Scientist: The site on this bacterial DUF3168 domain-containing protein mixes greasy side chains with hydroxyls, amides and positive charges. How does a 93-residue minibinder cover such a surface while compensating the polar groups for the water they lose?

The target is: MTDWYHHPGPDVTAHYQGIAALLRALPGLRGGVHVGNVPATLPQDTAGRVYPYAVIWAGILSPVPDDDVSGRIYQAGQTGEFTVTVASGDWTWTTGAARDVKHALTDALDGRVKPQRLQQSIAQVMTDPAERPARYYIPLTWTLTDHA

The starting binder is: HHIELSPEIIAQLRRLGFNNPDQLEEVADALGGPMTPEKLEEIRRMLISQALFMADDLEDGIEGETEAELRARISARVDDLLRIALAEYYAAQ

In silico complex, binder last:
Amino acid sequence: MTDWYHHPGPDVTAHYQGIAALLRALPGLRGGVHVGNVPATLPQDTAGRVYPYAVIWAGILSPVPDDDVSGRIYQAGQTGEFTVTVASGDWTWTTGAARDVKHALTDALDGRVKPQRLQQSIAQVMTDPAERPARYYIPLTWTLTDHA
Amino acid sequence: HHIELSPEIIAQLRRLGFNNPDQLEEVADALGGPMTPEKLEEIRRMLISQALFMADDLEDGIEGETEAELRARISARVDDLLRIALAEYYAAQ
């Protein structure tokens, strides 16, 4: 008799909800934490500078092959990439908030969230000069790994 | 405006962790044009913020260093860089 255990697949929604909750706890993200979109209007200071905010761009998780299974792949876990873009109307607000995001997410969810360290060590602030109100943003790339 | 970074400025940037060509080009663009007090303060804030962001991923930390001590060390290095940049600007006038 072959009895294939039904492993409840990793709940990717719960992981991204947990990531969002960690970021929403950051007091400096006065523009909020958004998943999969950029809001049309955002809170600003009296000078018209957009307060810092974050956008989570969720990624697809793919199965991690098990070394012990010859000729067959079964789910031992899942891994994938996601991006958190930090943005504001001020260059130094953006780098400060991005640093807070790095501190909040590195090894988060019991080590499931890892920074892509090379990308993050050379990440730089970007801007579109035509965008109004002005935006200074920096994308941070992460690996999310969930083990069965 | 683009300026060429002097070897002395490049050395100071390397102390701050600015090692790749894109980072150096961004600083060259920022240092271009007239050196007003408002511009210098803006560049100072930007350099300190970027250097602090990079410091989390570099292996040059000091054991037991507090956040305030790290900020002071980074700020001192940025101030040294800007002193050199300002001197070079006035020497070129």
């Amino acid at each position: 008799m072959t009895d294939w255990y039904h492993h409840p697949g990793p709940d990717v929604t719960a992981h991204y909800q947990g990531i969002a909750a960690l970021l929403r706890a950051l007091p400096g993200l006065r523009g909020g934490v958004h998943v999969g979109n950029v809001p049309a209007t955002l809170p600003q200071d009296t000078a018209g500078r957009v307060y810092p905010y974050a956008v989570i761009w969720a990624g697809i998780l793919s199965p991690v092959p098990d070394d012990d299974v010859s000729g067959r792949i079964y789910q031992a876990g899942q891994t994938g990439e996601f991006t958190v873009t930090v943005a504001s109307g001020d260059w130094t607000w953006t780098t400060g908030a991005a640093r807070d995001v790095k501190h909040a997410l590195t090894d988060a969810l019991d080590g499931r969230v890892k920074p892509q360290r090379l990308q993050q060590s050379i990440a730089q602030v970007m801007t579109d000069p035509a965008e109004r109100p002005a935006r200074y943003y920096i994308p941070l790339t992460w690996t999310l790994t969930d083990h069965a | 405006h683009h300026i060429e970074l002097s070897p002395e400025i490049i050395a100071q940037l390397r102390r701050l962790g600015f090692n790749n060509p894109d980072q150096l080009e961004e600083v060259a663009d920022a240092l271009g044009g007239p050196m007003t007090p408002e511009k210098l303060e803006e560049i100072r804030r930007m350099l300190i913020s970027q250097a602090l962001f990079m410091a989390d991923d570099l292996e040059d930390g000091i054991e037991g260093e507090t956040e305030a001590e790290l900020r002071a060390r980074i700020s001192a290095r940025v101030d040294d860089l800007l002193r050199i940049a300002l001197a070079e600007y006035y020497a070129a006038q």

Colleague: Every structure and binding effect we discuss is computed, and nothing is measured. Each mutant is made from the best design so far, the template, and compared with it. The starting binder has no reliably predicted position on the target.

Scientist: Does N20I/S49M in the binder improve the fit?

Colleague: No, predicted binding worsens. Loop residue N20 and helix 3 residue S49 both trade hydrogen-bonding side chains for hydrophobic ones. Neither design docks convincingly, so contacts cannot explain the loss.

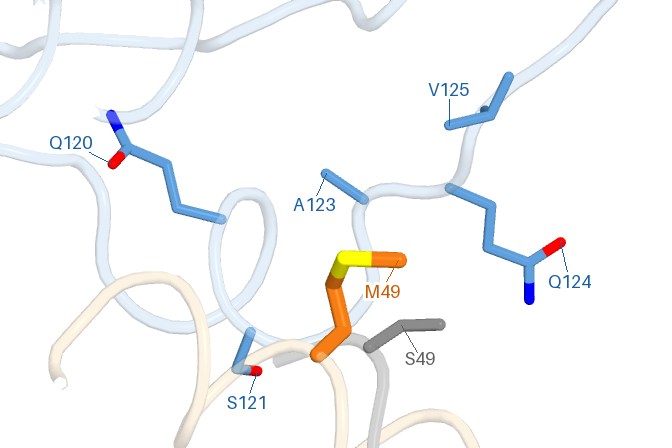
S49M near target Q120, S121, A123, Q124 and V125, with the old binder laid onto the new pose, the old side chain gray, the new one orange and target residues blue. Each close-up shows one of several predicted models, with close polar atoms joined by dashes; only those that persist from model to model count as bonds in the text.

Scientist: Is E26L/L52E predicted to be the better binder?

Colleague: No, it is predicted to be worse. Helix 2 loses an acid and helix 3 gains one in place of a leucine, while the binder's placement stays uncertain.

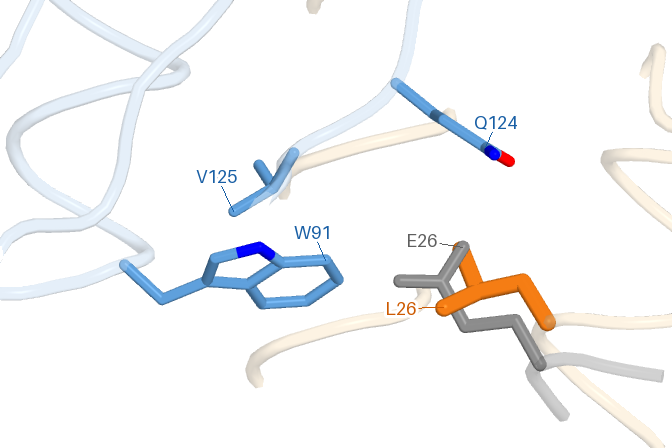
E26L with target W91, Q124 and V125.

Scientist: If R45E/D57Q were built, would it beat the template?

Colleague: Probably not; it is expected to fall short. These swaps reverse a positive charge and neutralize a negative one on helix 3, but there is no dependable interface in which to interpret them.

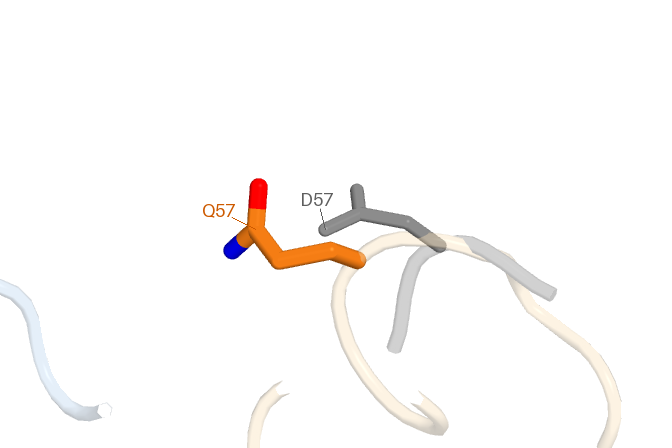
D57Q, with the old binder laid onto the new pose and no target residue near enough to draw.

Scientist: Is M46T/F53W neutral for binding?

Colleague: No, it is computed to be detrimental. Helix 3 gets a bulkier aromatic ring and a threonine, which generally suits helices less than methionine does. Without a settled complex, the cause remains open.

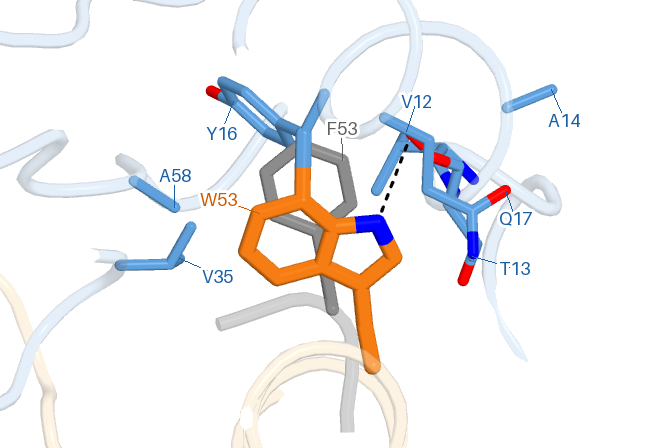
F53W with target V12, T13, A14, Y16, Q17, V35 and A58, the old binder overlaid on the new pose.

Scientist: Is R45L/E67Y an improvement on the template?

Colleague: No, it is a predicted step backward. Charged residues on helices 3 and 4 become more hydrophobic, and still no clear binding mode emerges. The starting binder remains the template.

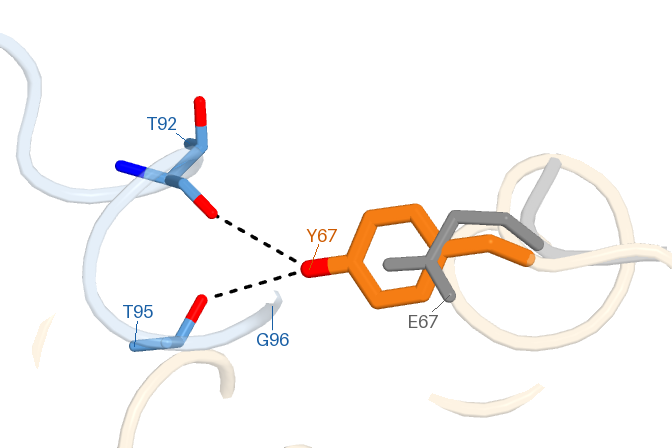
E67Y with target T92, T95 and G96, the old binder overlaid on the new pose.

Scientist: Does D22Q/D29R make the binder more complementary to the target?

Colleague: Yes, predicted binding improves, and this becomes the template. The binder now takes a defined position, although neither Q22 nor R29, both on its helix 2, keeps a steady contact with the target. Removing two acids and adding a base may alter the helix's electrostatics, but direct contacts don't explain the gain.

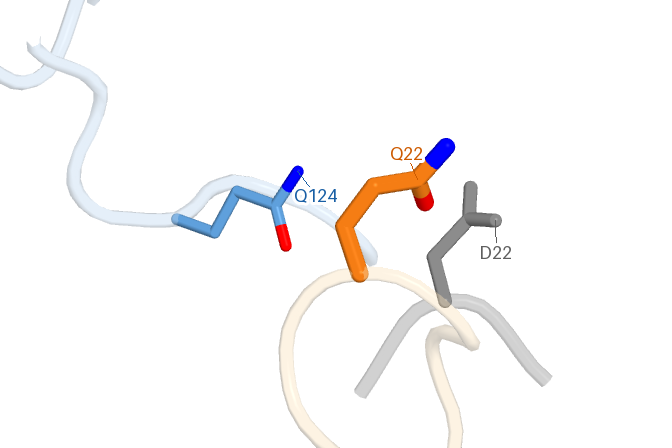
D22Q with target Q124.

Scientist: Is F53W/M54E the better binder?

Colleague: No, it is predicted to be far worse. In the template, F53 on helix 3 nestles against target A98, R99, K102, A123, I138 and L140, and its backbone hydrogen-bonds to K102. Binder M54 only grazes target S121 and A123. The mutant no longer docks reliably. Tryptophan may be too large for that pocket, though the new acid could also contribute.

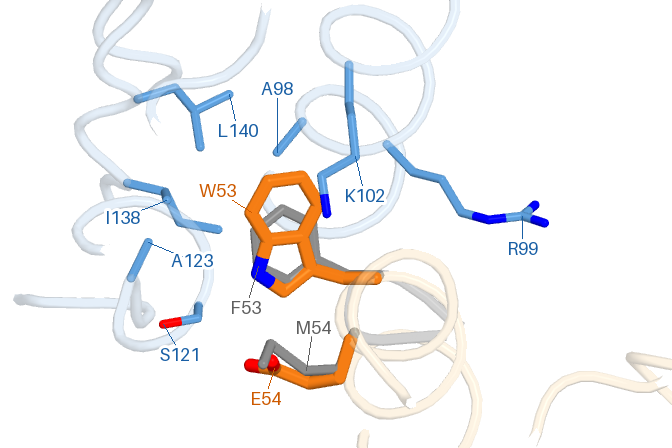
F53W/M54E with target A98, R99, K102, S121, A123, I138 and L140.

Scientist: Would E26V/E67Y outperform the template if it were made?

Colleague: Probably not; it is expected to fall far short. Binder E26 on helix 2 rests against target W91, and E67 on helix 4 forms a salt bridge with target R99. After the swaps, placement is uncertain. Tyrosine cannot supply that charge and valine has less reach, so either loss could matter.

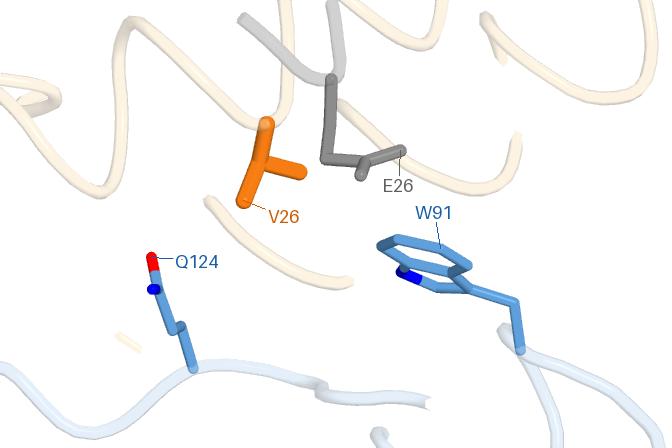
E26V with target W91 and Q124.

Scientist: Is R45D/S49D a neutral change?

Colleague: No, it is modelled as strongly detrimental. On binder helix 3, R45 just brushes target T92, while S49 hydrogen-bonds to target T95 and the backbone of T92. The mutant has no trustworthy binding mode. A carboxylate is plausibly costly to bury where a small hydroxyl fits, although the charge reversal at 45 may share the blame.

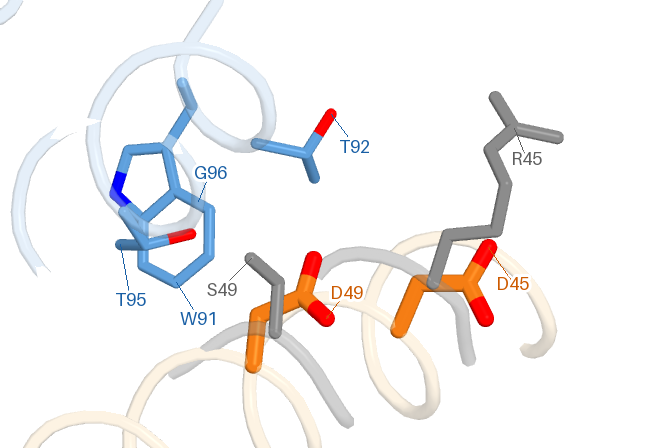
R45D/S49D with target W91, T92, T95 and G96.

Scientist: Does N20K/F53L count as an improvement?

Colleague: No, it is a large predicted step backward. The template's N20 lies against target Q124 and its F53 fills the pocket, whereas the mutant cannot be placed with confidence. Both leucine and tryptophan at 53 appear in losing mutants, which suggests that phenylalanine's size and flat shape suit the pocket. Each comes with another swap, however.

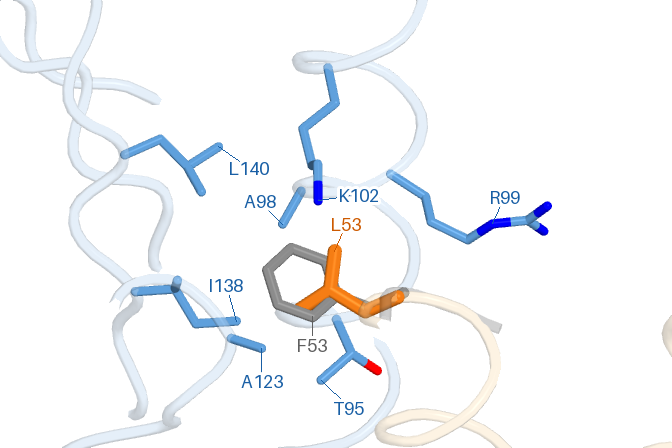
F53L with target T95, A98, R99, K102, A123, I138 and L140.

Scientist: Does Q23L/A30R improve complementarity?

Colleague: Yes, predicted binding improves greatly, making this the new template. Both swaps are on binder helix 2. Q23 lies against target Q124, whereas L23 meets target W91, whose broad ring suits a hydrophobic partner. A30 has no lasting contact, while R30 just reaches target W91 and Y136. Binder S49 also gains a hydrogen bond to the backbone of target G96. Better coverage of W91 may explain the gain, but neither swap can be credited alone.

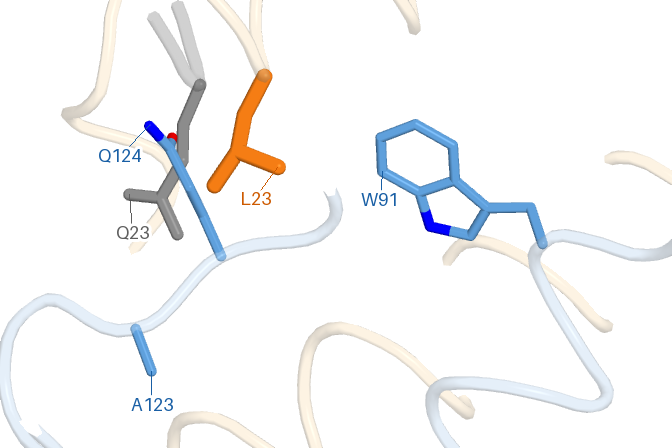
Q23L with target W91, A123 and Q124.

Scientist: Is R30L/E42K predicted to bind better?

Colleague: No, much worse. Binder L30 loses arginine's light touch on target W91 and Y136, while position 42 on helix 3 skims target T92 with either charge. Such small contact changes don't account for so large a drop.

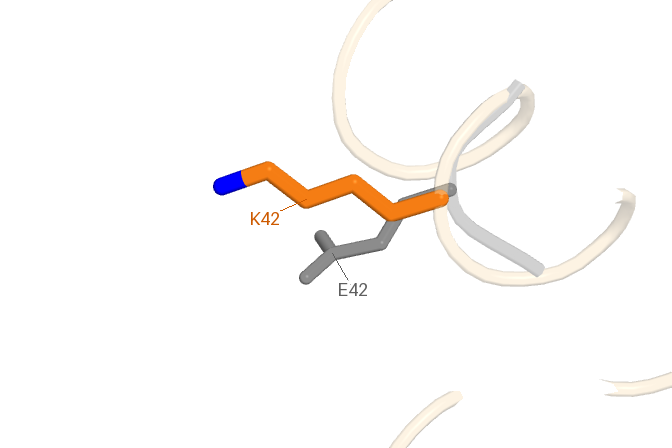
E42K, with no target residue close enough to show.

Scientist: Supposing Q50V/R71W were built, would it beat the template?

Colleague: Probably not; the prediction puts it far behind. Q50 on binder helix 3 hydrogen-bonds to target W91 and leans on T95; valine offers only nonpolar contact with W91. On helix 4, R71W removes a positive charge near target R99, but tryptophan finds no steady partner. Binder D56 also loses its packing against R99. Any relief from repulsion seems outweighed by these losses.

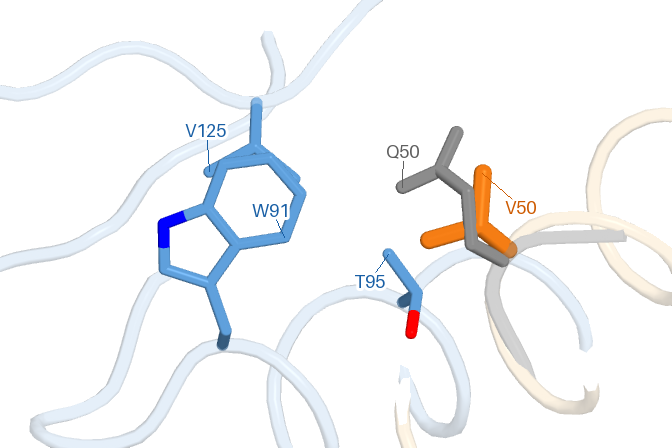
Q50V with target W91, T95 and V125.

Scientist: Is R29P/L52Q neutral as far as binding goes?

Colleague: No, it is predicted to be very harmful. Binder L52 sits against target R99 and hydrogen-bonds to it through the backbone, while R29 has no persistent target contact. The mutant loses its defined placement. Proline could distort helix 2, and glutamine may pack less well along arginine's hydrocarbon stem.

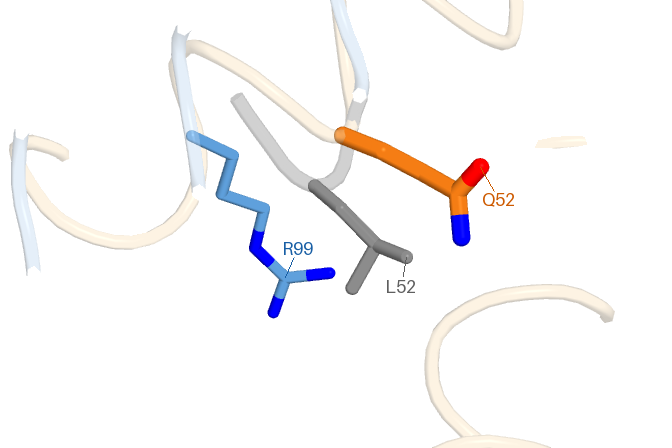
L52Q with target R99.

Scientist: Is R45L/E59D predicted to improve on the template?

Colleague: Yes, it is an improvement, and both swaps are kept. Binder L45 grazes target T92 just as arginine does, and loop position 59 has no steady contact with either acid. The contacts leave the gain unexplained. R45L also appears in an earlier losing mutant, but with a different partner swap and template.

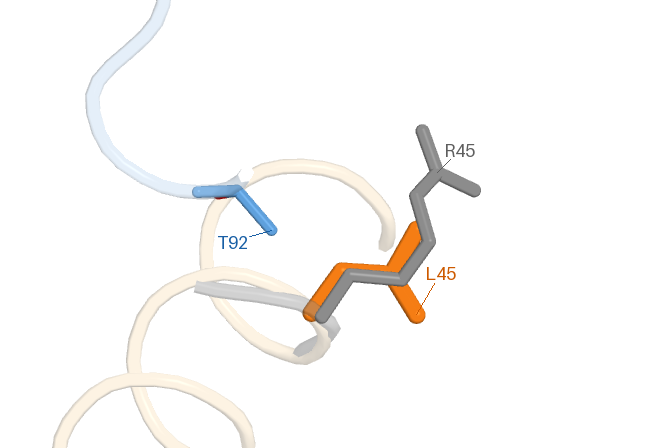
R45L with target T92.

Scientist: Which design is best overall?

Colleague: The one carrying D22Q/Q23L/D29R/A30R/R45L/E59D. It is predicted to bind far better than the start, with a confidently modelled interface.

Its sequence is: HHIELSPEIIAQLRRLGFNNPQLLEEVARRLGGPMTPEKLEEIRLMLISQALFMADDLDDGIEGETEAELRARISARVDDLLRIALAEYYAAQ

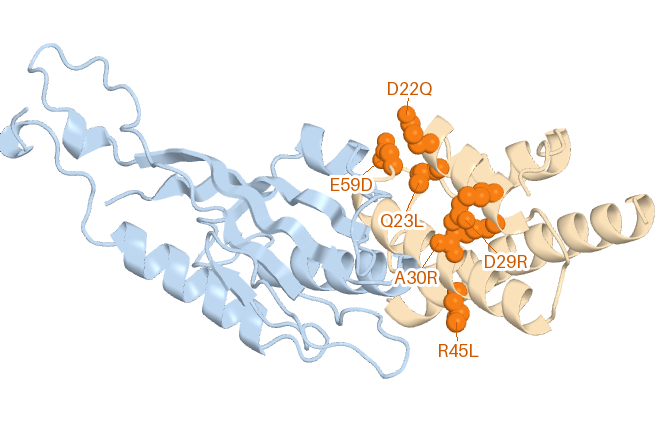
The whole final complex, with the target pale blue, the binder pale orange and side chains that differ from the start as orange spheres.

Scientist: So what does this target want from a binder?

Colleague: The predictions favor an interface built around binder helix 3. Phenylalanine at 53 fits the pocket that includes target A98, I138 and L140. A small hydroxyl at 49 bonds to target T95 and the backbone of T92 and G96. Target W91 takes a hydrogen bond from the amide of binder Q50 and packing from the long side chains of E26 and M46. Outside the helices, the amide of binder N20 bonds to target Q124.

The target's basic patch is met by acids. Binder D56 and E67 form salt bridges with target R99, against which the hydrophobic L52 also rests. D56 hydrogen-bonds to target H103, and binder D57 pairs with target K102 while touching S121. Binder R71 remains near R99 despite their like charges.

The favored swaps lie around this core and are supported only as pairs, with leucine at 23 and arginine at 30 giving the largest predicted gain. With the same caution about pairs, the predictions favor keeping the core intact and avoiding a resized ring or aliphatic side chain at 53, bulk or charge at 49, a polar residue at 52, loss of the amide at 50 or the acids at 26 and 67, and proline within helix 2.